User: The target is a glyoxalase-like domain-containing protein from Aquimarina, possibly just one domain of it.

Target sequence: MSKLFSHASCVLPVSNIDRSIEFYTNKLGFEVTFSWNTPIDYAIVKRENIEIHLTLKEGYEKDEFIHTNIYVFVNDIQLLHEEYTSKHVTFYRDLNDQEYGMTDFDIMDLDGHILTFGMIN

Starting design, a 92-residue minibinder: PSEEQREELRRMIQANIAMVEQLQQKFAGVDNPQIHELLAKQKKYAQKQLREINSGNLSDKEFKKLYRAASRFHALLQRLPPHLEQIIAEES

The two are predicted to dock like this:
């Protein structure tokens, strides 16, 4: 019997979608699986099981205190950290063992959205 | 930080405590001491954050740091249930 529901994904507003696509693909290793319109105003980027939708919102500005934060569980945090280091990714918060039992780091995208990559200690 | 900002952060930290308690209830019957130890650490962490916001003397810089940490923890807790279920399923 087929499942009634298929999937859902988060949608992140971005101020410059071409630059955001470059960031997610060239720096973070995602690939574009679909995009809408010419010029592009919506894109889907995916890496393995992680899918993020980017929607163009001209004039979007990040909030000083409120950040979108996506927590991504990683099976080998050291390997991922080494990859991003070799690609000269700037870590918003560098790799560390946290009191809450995870080893994780933060990447901030061009619009202030935070991706935290983490593994249970 | 403003009183409105402090109340917003306090609400999030209290929500994080409630989320950890809910996780502890959900996984109470699971024979996996590593999961129980993880959730205990997380409960202590959230309670520590509550004491920090209640201390009353955070600079703007200290407030932003606490806000970011509480937000990261909130995002972790939201996604933790399916991750723990996957770990449990892989043990069988």
């Amino acid at each position: 019997m087929s499942k009634l529901f298929s999937h859902a994904s988060c949608v992140l507003p971005v101020s410059n979608i071409d630059r955001s696509i470059e960031f997610y693909t060239n720096k973070l290793g995602f690939e574009v699986t679909f995009s809408w319109n010419t010029p592009i105003d919506y894109a889907i980027v995916k890496r393995e099981n992680i899918e993020i939708h980017l929607t163009l919102k001209e004039g979007y500005e990040k909030d000083e205190f409120i950040h979108t934060n996506i927590y991504v569980f990683v099976n080998d945090i050291q390997l991922l950290h080494e990859e991003y280091t070799s690609k000269h990714v700037t870590f918003y918060r560098d790799l560390n063992d946290q009191e809450y039992g995870m080893t994780d780091f933060d990447i901030m995208d061009l619009d202030g959205h935070i991706l935290t990559f983490g593994m249970i200690n | 930080p403003s009183e409105e900002q402090r109340e917003e952060l306090r609400r999030m930290i209290q929500a994080n405590i409630a989320m950890v308690e809910q996780l502890q209830q959900k996984f109470a019957g699971v024979d996996n001491p590593q999961i129980h130890e993880l959730l205990a650490k997380q409960k202590k962490y959230a309670q520590k954050q509550l004491r920090e916001i209640n201390s009353g003397n955070l600079s703007d810089k200290e407030f932003k740091k606490l806000y970011r940490a509480a937000s990261r923890f909130h995002a972790l807790l939201q996604r933790l249930p399916p991750h723990l279920e996957q770990i449990i399923a892989e043990e069988s």

Where is the binding site?

Advisor: It spans target strand residues, including Y71, F73, M102, D106 and I120, and loop residues, including F65, Y92, E99 and Y100. The binder meets it mainly with helices 2 and 3. All structures and outcomes here come from computational prediction, not measurement. Swaps always refer to the binder, and each variant is built on and compared with the current lead, initially the starting design.

User: What is your best estimate for L76S+R79G: stronger, weaker or preserved binding?

Advisor: Much weaker, by this estimate. In helix 3, binder L76 nestles among target Y71, F73, Y100 and M102, while serine reaches only Y71. Glycine gives up most of the arginine's contact with target Y71 and F73. Together they probably leave this hydrophobic patch poorly covered.

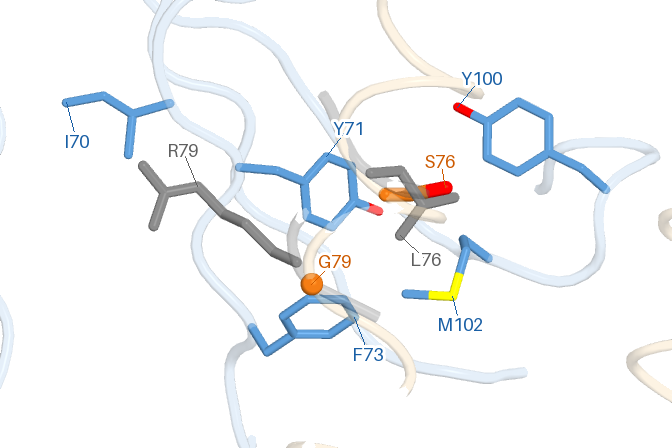
L76S+R79G near target Y71, F73, Y100 and M102, with old side chains gray, new ones orange and target residues blue. These views use one predicted model apiece and draw its polar contacts as dashes; some don't hold up in repeat predictions, and the text doesn't count them.

User: Is Q42T+R68L+R72H+R79I an upgrade over the current lead?

Advisor: No, it's a large predicted downgrade. Binder Q42, in helix 2, loses its hydrogen bond to the target's Y100 backbone, and binder R68 loses one to target Y92. Histidine makes its own hydrogen bonds but lacks the arginine's salt bridge to target D106. Isoleucine keeps the aromatic contacts, so the polar losses are likelier culprits.

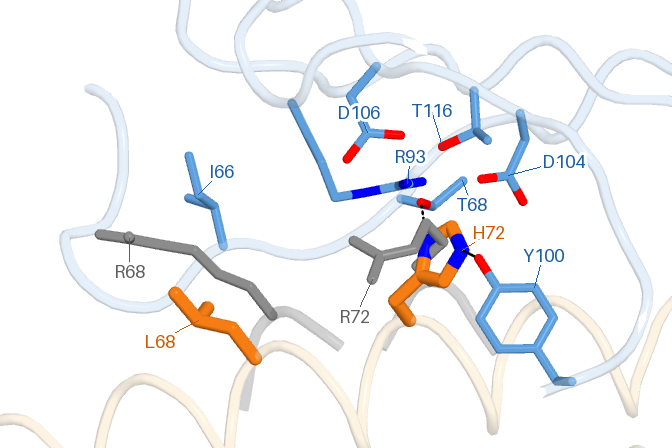
R72H and R68L near target T68, R93, Y100 and D106.

User: Characterise the binding outcome of K48M+F73Y+A75L+L76E.

Advisor: Severely impaired binding is predicted. Methionine drops the salt bridge to target E99, and glutamate puts a charge against target Y71, F73 and M102, which is probably costly. The new leucine reaches more of the target's strand, but the binder's links to target Y92 and D106 weaken, losing a hydrogen bond and a salt bridge.

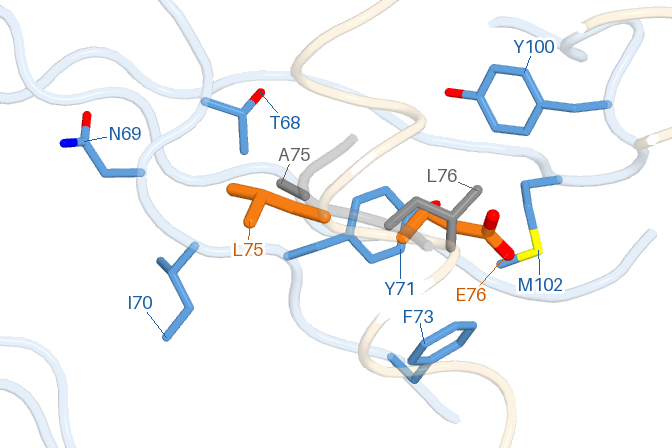
L76E and A75L near target N69, Y71, F73 and M102.

User: Would you estimate that Q49L+R79V strengthens, weakens or preserves binding?

Advisor: Preserves it, by this estimate, so the lead stays. Binder position 49 makes no lasting target contact either way. Valine lets go of target Y71 but still touches target F73, suggesting position 79 needs neither length nor charge.

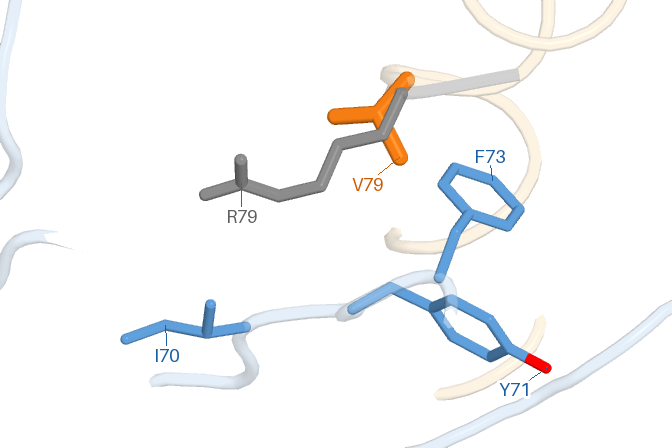
R79V near target I70, Y71 and F73.

User: Does Y67E+L76Y rate as an upgrade?

Advisor: No, the prediction is a steep downgrade, with no reliable placement of the binder. Binder Y67 originally lies against target F65, a poor neighbour for glutamate, and tyrosine may crowd the space leucine fills. Without a trustworthy structure, both ideas are conjecture.

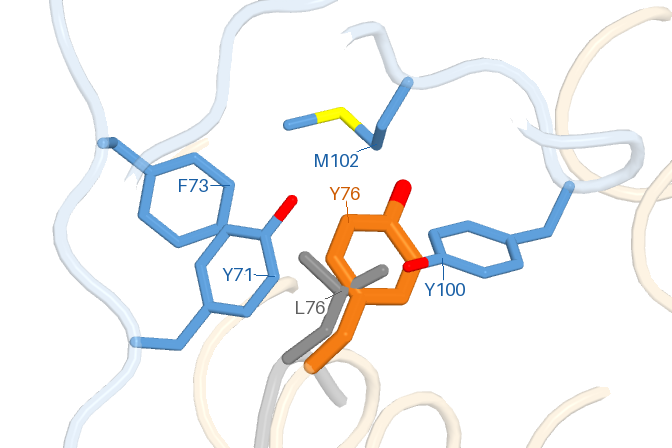
L76Y near target Y71, F73, Y100 and M102.

User: How would you characterise K64M+R72F+R79K+L80Y?

Advisor: Greatly impaired predicted binding, again without a dependable arrangement. The swaps remove the charges that pair with target E64 and D106, and alter both binder 79 and 80 beside target F73. Their effects can't be separated.

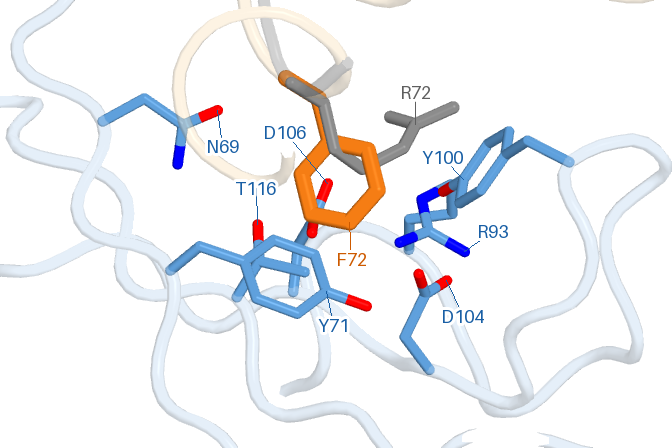
R72F, laid onto the earlier design's pose, near target R93, Y100 and D106.

User: What is your estimate for L38S+L76M?

Advisor: Much weaker binding, by this estimate. Binder L38, in helix 2, rests on target G101 and I120, and serine loses both. Methionine retains all of L76's partners. That points toward the lost hydrophobic contact at 38, though methionine could also fit less well.

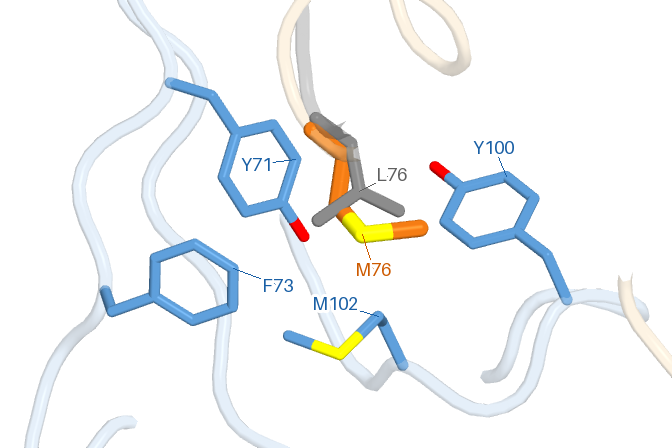
L76M near target Y71, F73, Y100 and M102.

User: Is R68K+I87V an upgrade?

Advisor: No, it's a large computed downgrade. Lysine still touches and hydrogen-bonds to target Y92, while valine loses only a glancing contact with target I120. The contacts don't explain so large a drop.

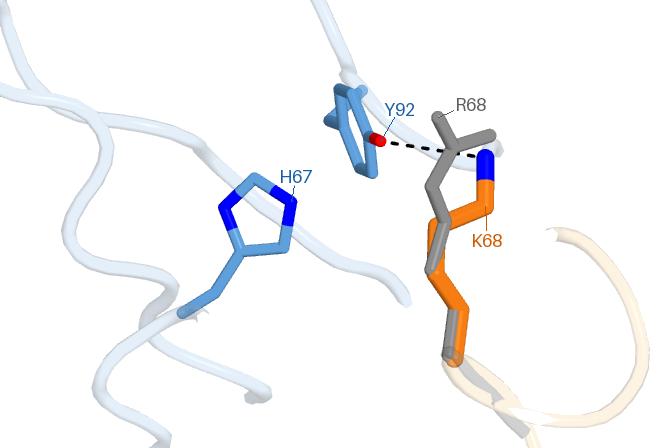
R68K near target H67 and Y92.

User: Characterise the outcome of Y45F+A69E.

Advisor: Improved binding is predicted, and this variant becomes the current lead. Phenylalanine in helix 2 lies against target E99 and Y100 just as tyrosine does, so the hydroxyl seems dispensable. Binder 69 makes no persistent target contact before or after. The contacts don't reveal which swap helps, or why.

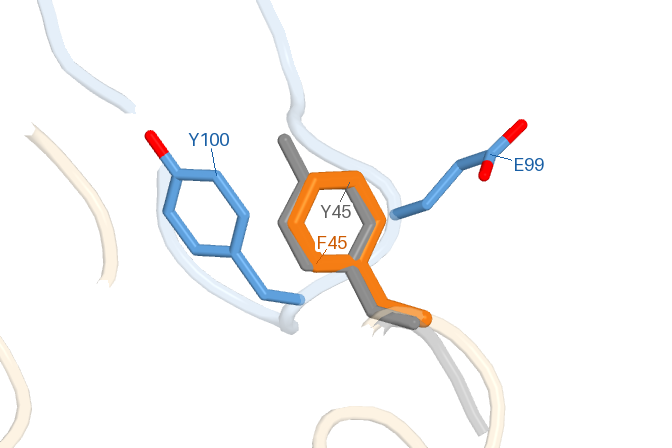
Y45F near target E99 and Y100.

User: Does Q42W+Y67V+R72W+R79W strengthen, weaken or preserve binding?

Advisor: Weakens it greatly, by this estimate, and the binder's position becomes uncertain. Bulky tryptophans replace side chains that touch target Y100, D106 and F73, while valine shortens the one beside target I66. Crowding and lost polar bonds are plausible causes.

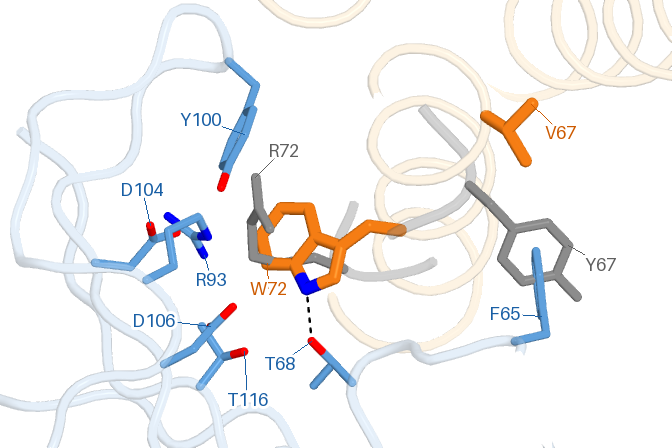
R72W and Y67V near target F65, R93, Y100 and D106.

User: Is R79S+L80H a step up from the current lead?

Advisor: No, it's a predicted step down. Serine still touches target F73, but histidine only grazes the ring that binder L80 leans on. Two small or polar replacements probably cover that aromatic surface less well.

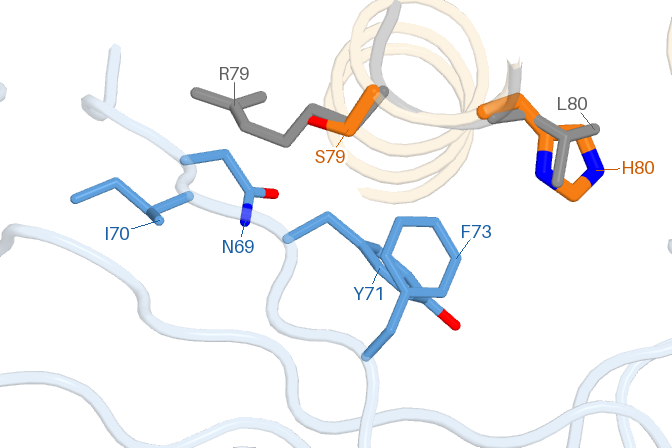
R79S+L80H near target Y71 and F73.

User: How would you describe the outcome of K41M+Q42S+Y67F+R68H?

Advisor: Impaired binding, as modelled. Methionine settles against target Y100 and G101, and histidine hydrogen-bonds to target H67 and Y92. Serine keeps the bond to the target's Y100 backbone but loses the accompanying packing, and phenylalanine only skims target F65 and I66. Those losses may outweigh the gains.

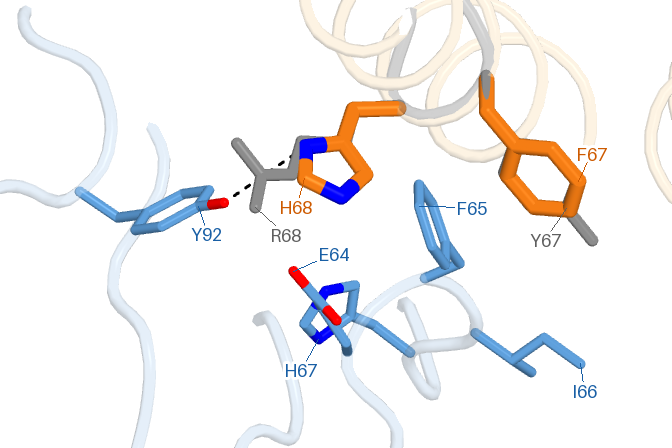
R68H and Y67F near target F65, I66, H67 and Y92.

User: What is your best estimate for Q5V+R72H+F73Y+H83F?

Advisor: Far weaker binding, by this estimate, with no credible docked position. In the lead, binder Q5 in helix 1 brushes target F65, binder F73 touches target Y100, and binder H83 touches target F73. Histidine may be a poor substitute for R72's reach toward target D106, but no swap can be singled out.

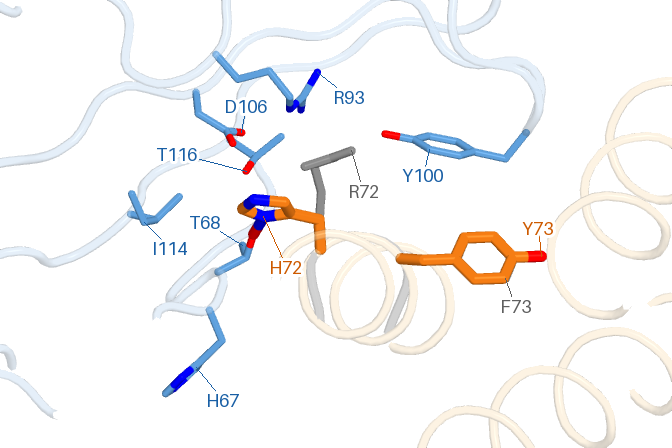
R72H and F73Y near target R93, Y100 and D106.

User: Is Q5N+L76R an upgrade?

Advisor: No, it's a major predicted downgrade. Asparagine loses only a faint contact with target F65. Arginine brings charge into the hydrophobic patch and loses target F73, while binder Q42, R72 and F73 each lose an interaction with target Y100. The arginine probably disturbs the surrounding fit.

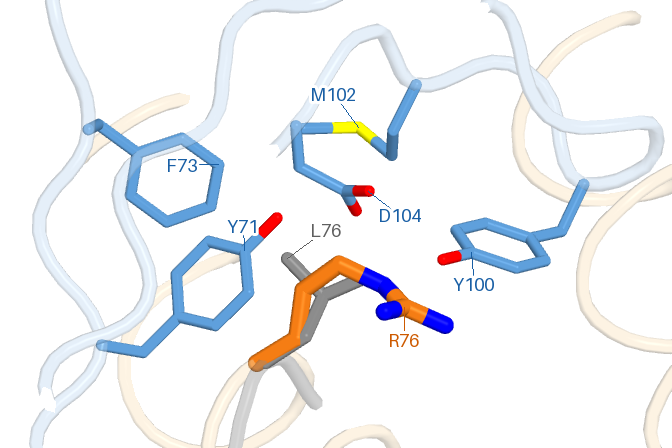
L76R near target Y71, F73, Y100 and M102.

User: Characterise L38Y+K48A+F63Y+K64L.

Advisor: Heavily impaired binding is expected. Tyrosine at 38 keeps target G101 and I120 and adds M102, but the salt bridges to target E99 and E64 both disappear, as does binder 63's light touch on target F65. The lost charge pairs may contribute, though the larger ring could also be unfavorable.

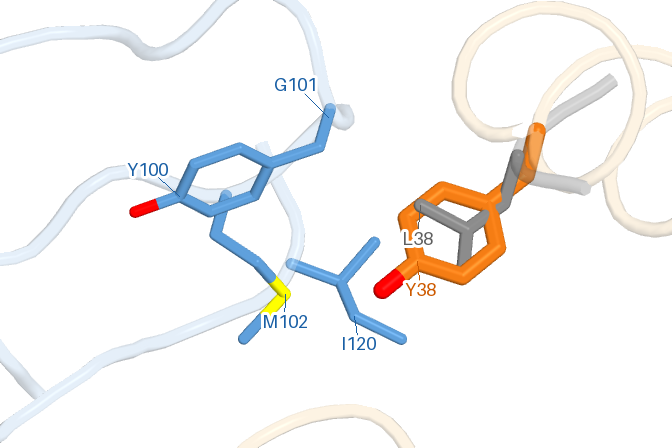
L38Y near target G101, M102 and I120.

User: Do you estimate that K64P+Y67N+R72M+I87N strengthens, weakens or preserves binding?

Advisor: Preserves it, by this estimate, and the swaps aren't carried forward. The salt bridges to target E64 and D106 both go, so neither is indispensable. Methionine lies along target Y71, Y100 and T116, and avoids placing a positive charge beside target R93. Binder N67 adds a hydrogen bond to the target's F65 backbone. These changes may offset the losses.

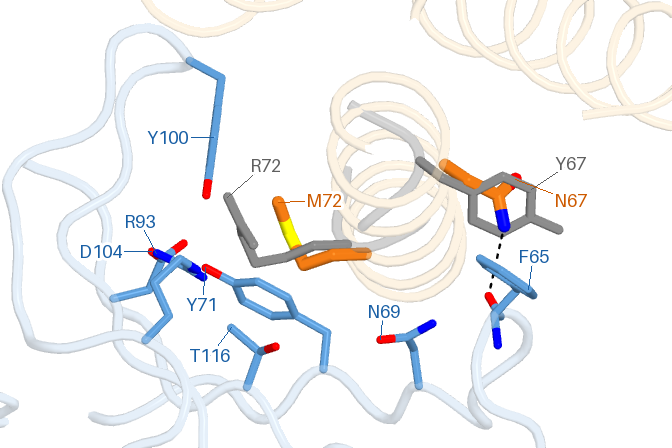
R72M and Y67N near target F65, Y71, Y100 and T116.

User: Is K41A+F73L+R79V+P82G an upgrade?

Advisor: Yes, it's a predicted upgrade and becomes the current lead. Alanine sits against target Y100, which lysine only grazes. Leucine keeps target Y100, and valine keeps target F73. Binder 82 has no lasting target contact, though removing proline might relax helix 3. Elsewhere, binder P1 and Q5 engage target F65, and Q5 hydrogen-bonds to target D63. No single swap can take the credit.

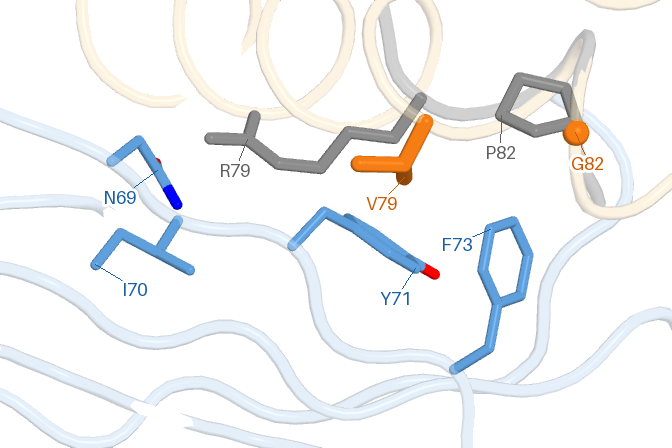
R79V and P82G, with target N69, Y71 and F73.

User: How does binding fare with P1A+L38Q+D60S+R72A?

Advisor: It is predicted to be badly impaired. Glutamine loses the leucine's snug contact with target G101 and I120. Alanine at 72 scarcely reaches the target, offering neither arginine's bonds nor methionine's packing. Binder 1 and 60 also leave target F65. The combined loss of contact probably explains the drop.

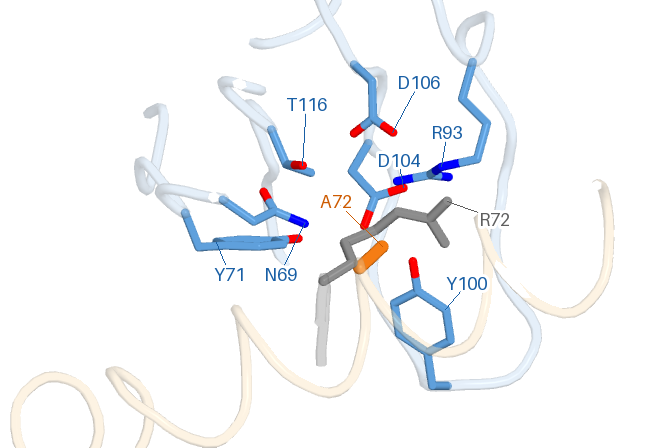
R72A near target Y71, R93, Y100 and D106.

User: What is your estimate for E8L+L38F+S71Y+L80E?

Advisor: Weaker binding, by this estimate. Phenylalanine adds target M102, but binder S71's hydrogen bonds to target H67 and N69 vanish, and glutamate puts a charge against target F73. Binder 8 loses a faint contact with target I66, and binder Q5 loses its bond to target D63. The extra ring evidently doesn't compensate.

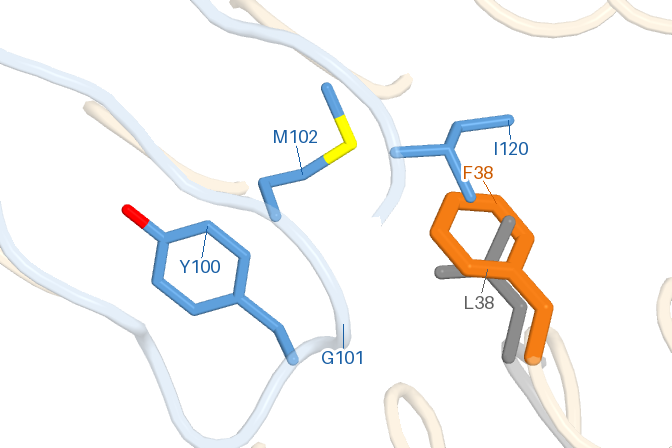
L38F near target G101, M102 and I120.

User: Which design comes out best, and what does this target want?

Advisor: The best carries Y45F+A69E and K41A+F73L+R79V+P82G. It is predicted to bind far better than the start, with a confidently modelled interface.

Final sequence: PSEEQREELRRMIQANIAMVEQLQQKFAGVDNPQIHELLAAQKKFAQKQLREINSGNLSDKEFKKLYREASRLHALLQVLPGHLEQIIAEES

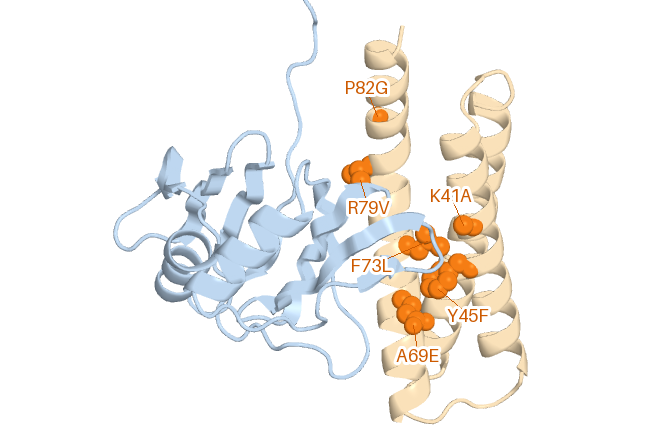
The whole final complex, with the target pale blue, the binder pale orange and side chains that differ from the start as orange spheres.

The predictions favor mid-sized hydrophobic side chains: binder L76 among target Y71, F73, Y100 and M102, binder L38 on target G101 and I120, and binder L80 beside target F73, with valine sufficient at 79. Every variant replacing one of those leucines fares worse, though always alongside other swaps. Around target Y100, they favor binder A41, F45 and L73, plus Q42's hydrogen bond to the target backbone.

Binder 72 seems to need a long, flexible side chain, either arginine reaching target D106 or methionine making hydrophobic contact. The predictions also favor keeping binder K48 by target E99, binder R68 by target Y92, and binder S71 by target H67 and N69, while binder 64 looks more negotiable. They argue against charge at binder 76 or 80, rings or alanine at 72, and either polar or aromatic replacements at 38.